The target is CDP-diacylglycerol pyrophosphatase from Burkholderiaceae, possibly a single domain of it.

Target sequence: MRVTIRTTTIPGAPDRAALHRAAVYLNTEEDASPLMVSAWSQREPEAFLAAQRWARNHAYQVSNPRNGTYYGGRTAR

Starting minibinder sequence: SMKDKLLHEAFRIQNQAMDAVDNGEVTDENVDVLAKKLKKVIKKTKSKKAKKALKNGLKVIEAMVSNDNPDEIMDNLTDAFTDVLEELLQ

Computed backbone of the complex, before any changes:
């Protein structure tokens, strides 16, 4: 079963750093609620790692749906 | 900081490798570029544990061109770079 990790960024300002958050989505639905959402982090790789580690620990296979490619698993039409 | 730069560079390499798999662009040229970038990260990394994780990531990237199963490549990248990012964040 494949998942996508999507990162959301709140842009920074002169007096605050940008904040990043990653979320895990099943590749079977376009508007589904996320399975997991990371804490906000000033370091994007830290947020992404939380989501990627979660997916690995739950035996999900990660893919990048930006390119629309899926490698097996369940896919909704 | 240098540690932060190495973290972000390793993260970019993971993303570029996964994009290459997703786009069907796993070629000797593309993999060589990524491998060279990762070798530079390894050289600049001081931690023995982080170096070990990065070297494992390098082996996974170098094996991409000889693996005809994109799902296996993606799973191997995910596993290796989870360890890489964990070590570089410490």
């Amino acid at each position: 079963m494949r998942v996508t990790i999507r990162t959301t960024t709140i842009p920074g300002a002169p007096d605050r750093a940008a904040l990043h958050r990653a979320a895990v989505y099943l590749n079977t639905e376009e508007d589904a609620s996320p399975l997991m959402v990371s804490a906000w982090s000033q370091r994007e790789p830290e947020a992404f790692l939380a989501a990627q580690r979660w997916a690995r620990n739950h035996a999900y296979q990660v893919s990048n749906p930006r390119n629309g490619t899926y490698y097996g698993g369940r896919t909704a039409r | 900081s240098m540690k932060d730069k190495l973290l972000h560079e390793a993260f970019r390499i993971q993303n570029q490798a996964m994009d290459a798999v997703d786009n069907g662009e796993v070629t000797d040229e593309n993999v060589d570029v990524l491998a060279k970038k990762l070798k530079k990260v390894i050289k600049k990394t001081k931690s023995k544990k982080a170096k070990k994780a990065l070297k494992n990531g390098l082996k996974v990237i170098e094996a991409m061109v000889s693996n005809d199963n994109p799902d296996e490549i993606m799973d191997n990248l995910t596993d290796a770079f989870t360890d890489v990012l964990e070590e570089l964040l410490q």

All structures and binding outcomes here are computed predictions, and none has been measured.

## Variant 1: F11Y/E86D

If F11Y/E86D is applied to the binder, predicted binding stays about level. Tyr11, in binder helix 1, keeps the phenylalanine's packing against target Glu44, Pro45 and Phe48 and adds a hydrogen bond to Glu44. In helix 4, the shorter Asp86 retains the salt bridge to target Arg53 but loses contact with Leu49. The gain and loss may cancel, and the starting sequence remains the working design.

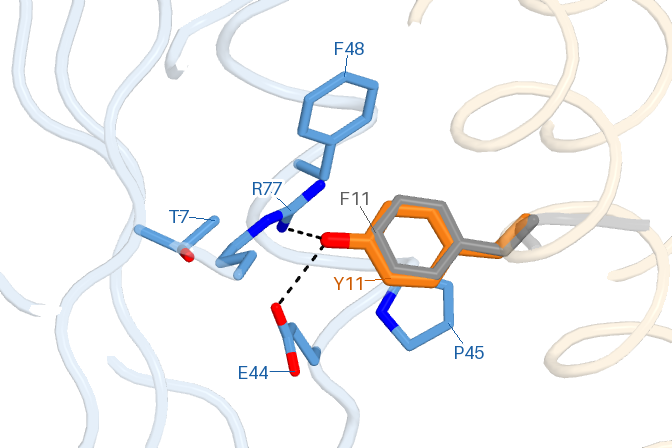
F11Y beside target Glu44, Pro45 and Phe48, with the old side chain in gray, the new one in orange and target residues in blue. In every panel, a dashed line is a polar contact in that particular model; the text goes by what most predictions agree on, which may be fewer bonds.

## Variant 2: N15M/D19S

Under N15M/D19S, modelled binding is essentially unaffected. Binder Asn15 only grazes target Phe48, whereas methionine lies against both Phe48 and Pro65. One turn along helix 1, Ser19 gives up the aspartate's hydrogen bond to target Asn64. Added nonpolar contact may offset the lost polar one. Neither swap is kept.

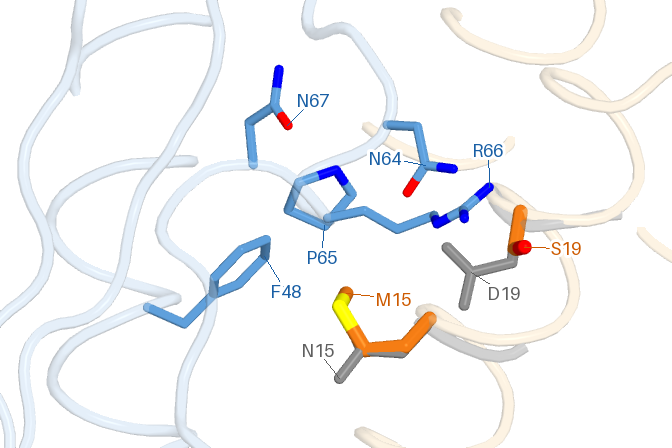
N15M and D19S with target Phe48, Asn64, Pro65 and Arg66.

## Variant 3: H8Q/L85F

The complex with the H8Q/L85F binder is predicted to be looser than with the working design. Binder position 8 still touches target Pro45, and position 85 still touches Leu49. Elsewhere, binder Asp22 loses its hydrogen bond to the backbone of target Asn64. The contacts at the swapped sites do not explain the decline, and the pair is dropped.

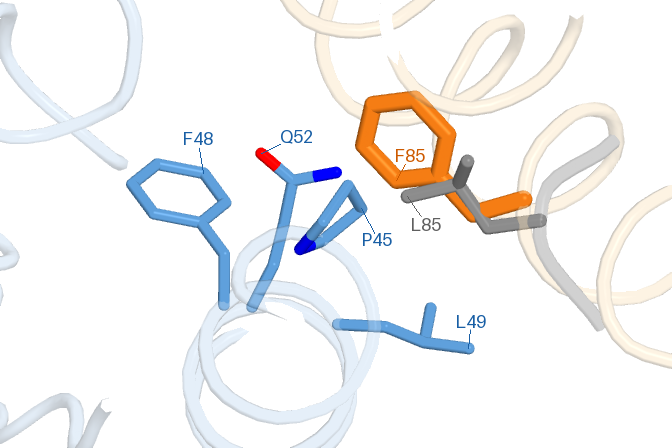
L85F with target Pro45, Phe48, Leu49 and Gln52.

## Variant 4: M74E/D83T

Within the binder, M74E/D83T increases predicted affinity. Met74 in helix 4 makes only marginal contact with target Arg2 and Val62, while glutamate forms a hydrogen bond to Ser63 and a salt bridge to Arg66. Thr83 gives up the aspartate's salt bridge to target Arg56, and the binder shifts position. An acid plausibly suits the polar, arginine-flanked site around position 74, although the swaps are not tested separately. This becomes the working design.

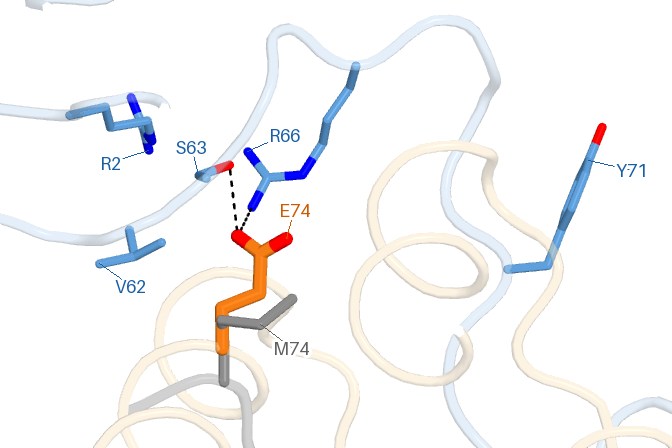
M74E with target Arg2, Val62, Ser63 and Arg66.

## Variant 5: F81M/L89F

Computed against the working design, F81M/L89F is strongly negative for binding. Both sites are in binder helix 4, where Phe81 scarcely reaches target Gln52 and Leu89 rests on Glu46 and Leu49. The variant cannot be placed reliably on the target, so its contacts are unknown. Phe81 may support the binder's own fold, or a ring at 89 may fit poorly. The variant is discarded.

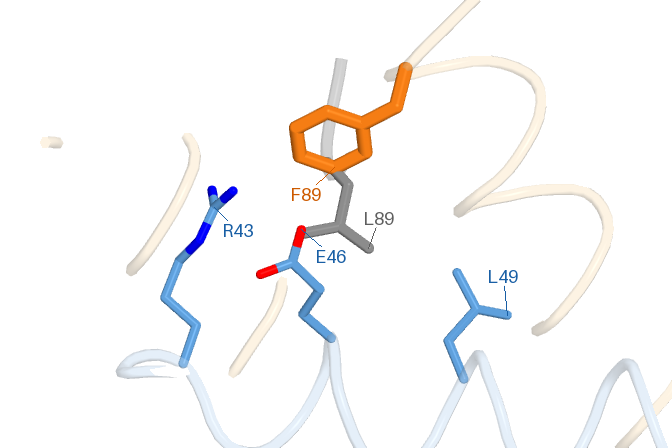
L89F laid onto the earlier design's pose, with target Arg43, Glu46 and Leu49.

## Variant 6: P70L/L89E

With P70L/L89E applied, binding is expected to stay flat. Binder Leu70 keeps the proline's contact with target Arg66 but not with Tyr70. Glu89 trades the leucine's packing for a position near the like-charged target Glu46. New salt bridges, from binder Asp4 to target Arg43 and binder Glu74 to target Arg2, may compensate. The working design is unchanged.

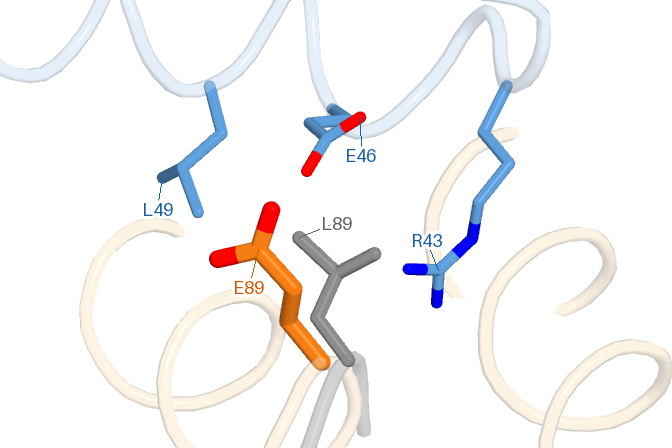
L89E with target Arg43, Glu46 and Leu49.

## Variant 7: V65P/P70D

Under V65P/P70D, predicted binding is about the same. Val65, in a binder loop, makes backbone hydrogen bonds with target Gly73 and Arg74, and binder Pro70 leans on target Arg66 and Tyr70. Neither replacement holds a stable contact, and the binder moves. These contacts therefore appear dispensable, but the swaps bring no benefit and are not retained.

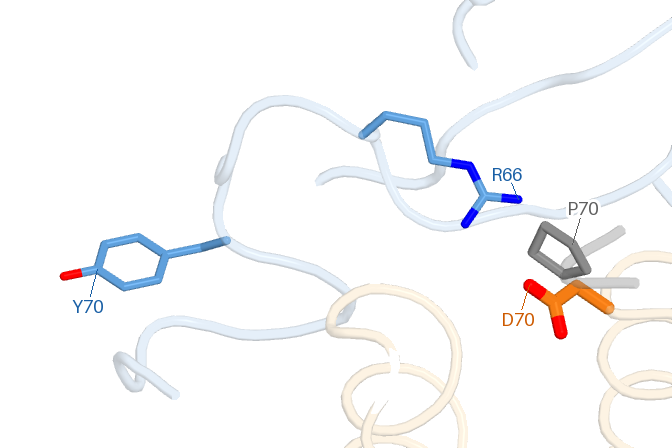
P70D with target Arg66 and Tyr70.

## Variant 8: P70S/T82E

The modelled complex with P70S/T82E is much looser than with the working design. Binder Ser70 makes no lasting target contact. Binder Thr82 hydrogen-bonds to target Gln52 and nestles among Leu49, Arg53 and Arg56, whereas glutamate loses that bond and forms salt bridges to both arginines. The pose shifts, and binder Glu86 leaves target Leu49. Since variant 7 tolerates lost contact at 70, the likelier cause is that Glu82 is too long for its site despite its complementary charge. The pair is rejected.

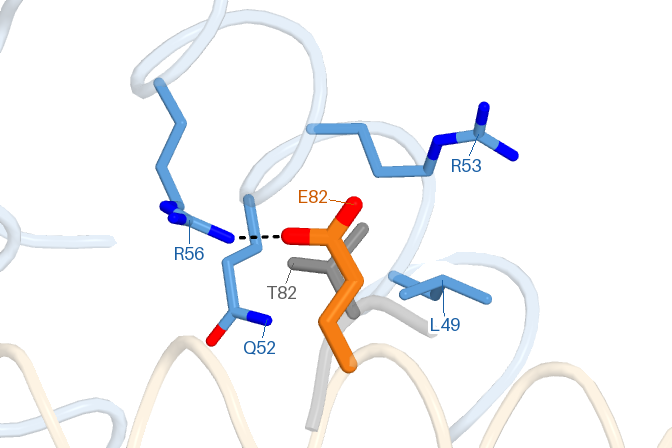
T82E with target Leu49, Gln52, Arg53 and Arg56.

## Variant 9: H8Y/T82D

Within the binder, H8Y/T82D leaves predicted affinity largely unaltered. Tyr8 stays on target Pro45 and adds a hydrogen bond to the Glu44 backbone. Asp82 exchanges the bond to target Gln52 for a salt bridge to Arg53, and binder Glu86 again leaves target Leu49. The shorter acid may fit more easily than glutamate, or Tyr8 may mask a cost. The working design stands.

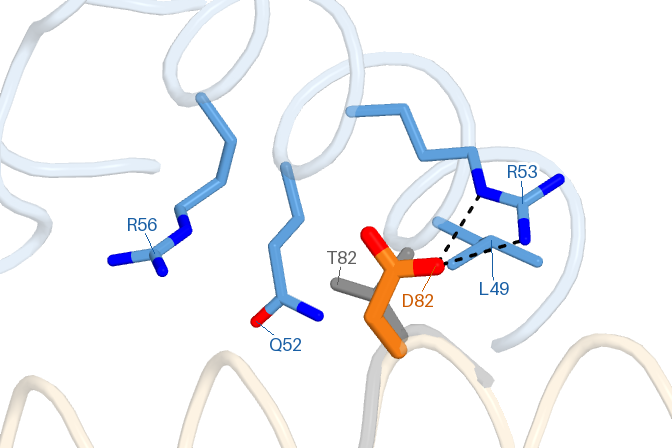
T82D with target Leu49, Gln52, Arg53 and Arg56.

## Variant 10: F11Y/L85F

The computed outcome for F11Y/L85F is a large loss of binding. Binder Tyr11 again adds a hydrogen bond to target Glu44, and binder Phe85 touches target Leu49 as leucine does, but the pose changes. F11Y appears in a neutral variant, whereas both variants containing L85F decline. This suggests that the bulkier ring at 85 is poorly accommodated. Neither swap is carried forward.

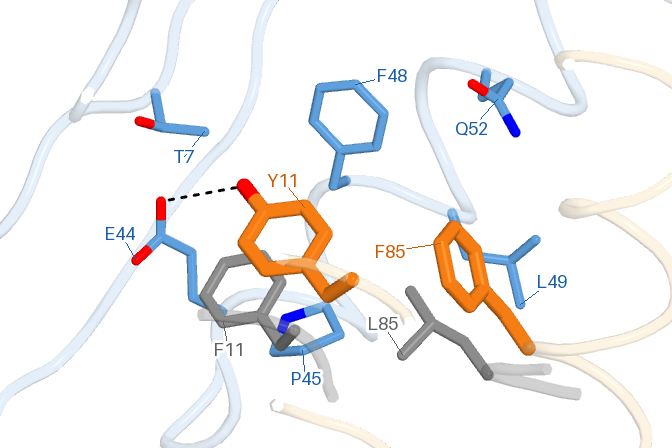
F11Y and L85F with target Glu44, Pro45, Phe48, Leu49 and Gln52.

## Variant 11: D71W/E86V

If the binder carries D71W/E86V, predicted binding falls sharply. In the working design, binder Asp71 forms salt bridges with target Arg2 and Arg66, and binder Glu86 pairs with target Arg53 while touching Leu49. No dependable binding arrangement emerges for the variant. Replacing acids at both ends of helix 4 with nonpolar residues probably undermines its match to the basic target surface. The variant is set aside.

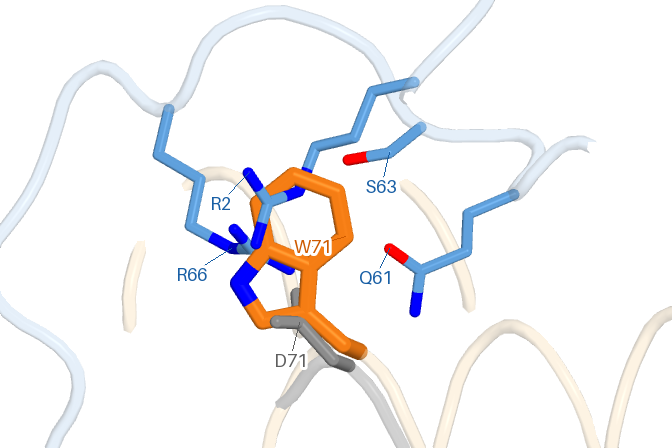
D71W laid onto the earlier design's pose, with target Arg2, Gln61, Ser63 and Arg66.

## Variant 12: D22E/T82S

Under D22E/T82S, predicted binding is better. Binder Asp22 engages target Asn64 and the Asn67 backbone, while the longer glutamate lies against Ser63 and Asn64 and bonds to the Asn64 backbone. Binder Ser82 preserves the hydrogen bond to target Gln52 with less surrounding packing.

The binder resettles, gaining salt bridges from its Glu74 to target Arg2 and its Asp75 to target Arg56, although its Glu86 loses packing. The smaller residue at 82 may permit this adjustment, but credit cannot be divided between the swaps. Both enter the working design.

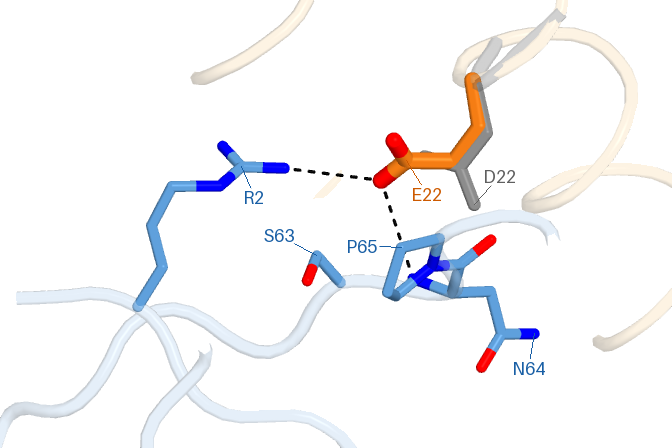
D22E with target Arg2, Ser63, Asn64 and Pro65, the old binder laid onto the new pose.

## Variant 13: D4Q/F11V

The complex with D4Q/F11V is predicted to be far looser than with the working design. Binder Asp4 only brushes target Arg43, but binder Phe11 spans target Glu44, Pro45 and Phe48. The variant has no trustworthy pose. Valine is probably too small to cover the patch that both phenylalanine and tyrosine fill, though D4Q may contribute. The swaps are dropped.

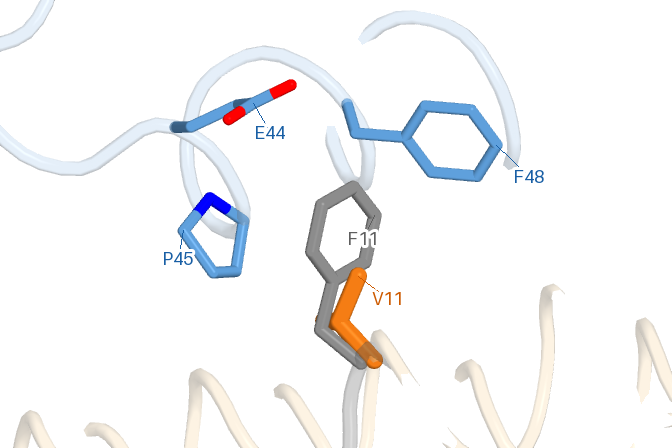
F11V laid onto the earlier design's pose, with target Glu44, Pro45 and Phe48.

## Variant 14: E74I/L85K

Within the binder, E74I/L85K greatly decreases predicted affinity. Isoleucine removes the acid that pairs with target Arg2, and lysine places a charge where leucine meets the nonpolar target Leu49. The variant's placement is too uncertain to yield contacts. Either chemical mismatch could account for the loss, and the working design is retained.

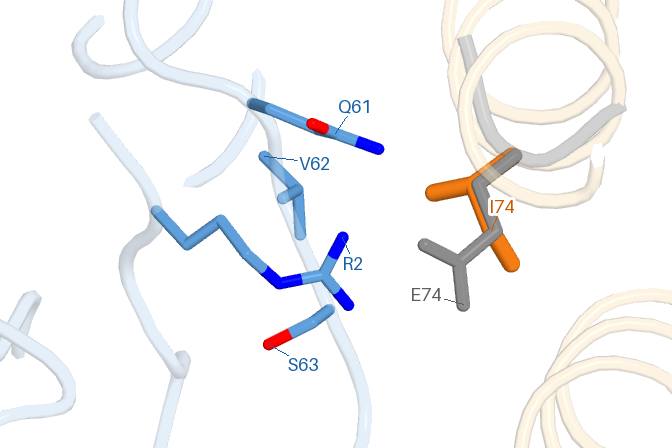
E74I laid onto the earlier design's pose, with target Arg2, Gln61, Val62 and Ser63.

## Variant 15: L7F/M18F

Computed against the working design, L7F/M18F is markedly negative for binding. Both helix 1 residues touch more of the target: Phe7 extends from Pro45 to Arg43 and Glu46, and Phe18 from Asn64 to Ser63 and Pro65. However, the pose shifts, binder Glu22 loses its bond to the target Asn64 backbone, and binder Asp71 no longer rests on target Gln61. The rings may push the binder out of its preferred fit. Neither is kept.

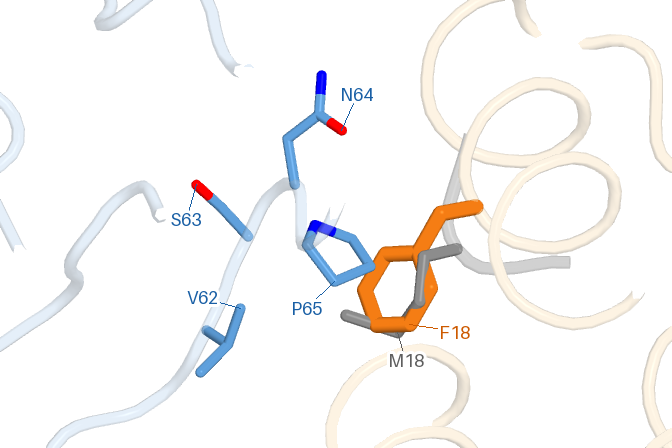
M18F with target Val62, Ser63, Asn64 and Pro65.

## Variant 16: N15Q/E22R

If N15Q/E22R is applied, predicted binding goes up. Binder Asn15 hardly reaches target Phe48 or Asn64, but the longer glutamine packs against Phe48 and hydrogen-bonds to Asn64 through both side chain and backbone. Binder Arg22 gives up the glutamate's contacts and lies against target Arg66, near the like-charged Arg2.

Binder Asp19 also gains a hydrogen bond to target Asn64, and binder Glu74 gains one to Ser63. This richer network plausibly outweighs any repulsion, although neither swap is isolated. The variant becomes the working design.

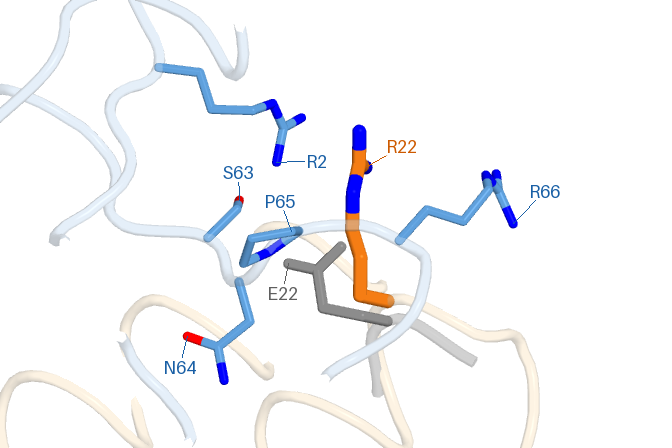
E22R with target Arg2, Ser63, Asn64, Pro65 and Arg66.

## Variant 17: L7F/E74G

Under L7F/E74G, modelled binding is much worse. Binder Phe7 again spreads over target Arg43, Pro45 and Glu46. Binder Gly74 forfeits the salt bridge to target Arg2 and the hydrogen bonds to Gln61 and Ser63, and glycine may also weaken the helix. The binder moves, and its Gln15 and Met18 lose their bonding and packing with target Asn64. Both changes echo earlier losses, so either may be responsible. The pair is rejected.

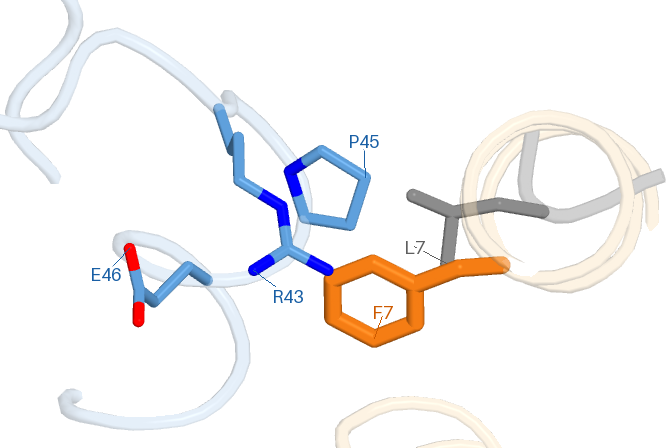
L7F with target Arg43, Pro45 and Glu46.

## Variant 18: M18S/S82N

The complex with M18S/S82N is expected to be far looser than with the working design. Binder Ser18 loses most of the methionine's contact with target Asn64, and binder Asn82 lacks the serine's hydrogen bond to target Gln52. In the altered pose, binder Arg22 and Asn23 engage target Asn67, while binder Gln15 and Asp19 release Asn64. Disruption of the Asn64 network is a plausible cause, possibly compounded by Asn82. The variant is not adopted.

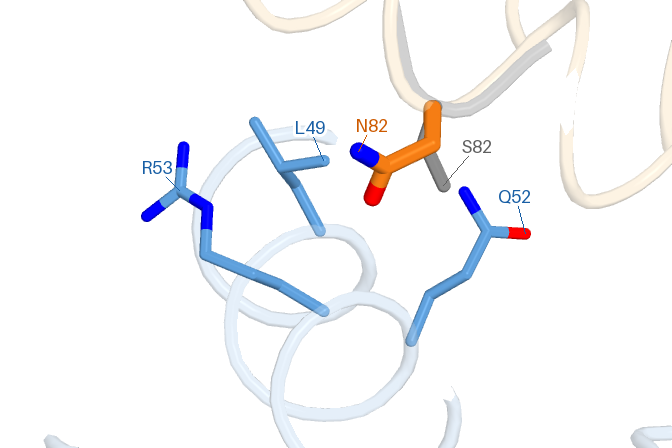
S82N with target Leu49, Gln52 and Arg53.

## Final design and interface preferences

The best design is variant 16, which differs from the start by N15Q/D22R/M74E/T82S/D83T. Its predicted binding is far better than the starting binder's, and its interface is modelled with confidence.

Final sequence: SMKDKLLHEAFRIQQQAMDAVRNGEVTDENVDVLAKKLKKVIKKTKSKKAKKALKNGLKVIEAMVSNDNPDEIEDNLTDAFSTVLEELLQ

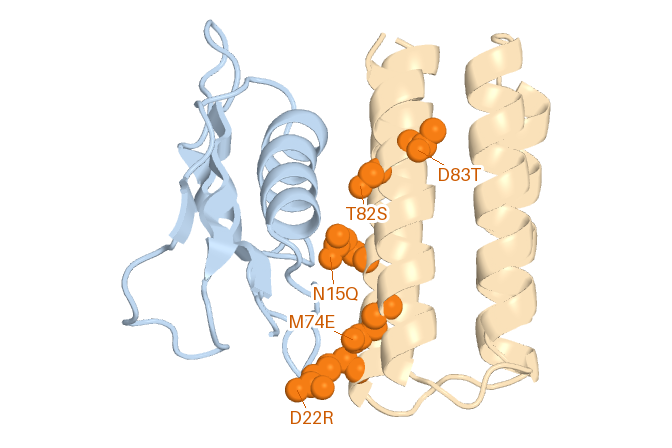
The final complex, with the target in pale blue, the binder in pale orange and side chains that differ from the start as orange spheres.

The predictions favor a binder that combines nonpolar packing, hydrogen bonds and acidic residues across helices 1 and 4. Because all swaps come in pairs, preferences at single positions are inferences.

On the target's Pro45, Phe48 and Leu49 surface, the models favor an aromatic residue at binder position 11 and leucines at 7 and 85. At target Asn64, they favor binder Gln15 and Asp19 as hydrogen-bonding partners, with Met18 packed alongside. Target Gln52 is met by binder Gln14, Thr78 and a small hydroxyl-bearing residue at 82, where aspartate is also tolerated.

The target's arginines call for acids along helix 4: binder Asp71 and Glu74 face Arg2, Asp75 and Asp79 face Arg56, and Glu86 faces Arg53. Binder positions 22, 65 and 70 appear more permissive.

The predictions disfavor phenylalanine at binder positions 7 and 85, valine at 11, phenylalanine or serine at 18, and glutamate or asparagine at 82. They also disfavor lysine at 85, the F81M/L89F pair, and removal of the acid at 74 or of those at 71 and 86 together. Added bulk or extra salt bridges give no reliable predicted gain when they displace the surrounding contacts.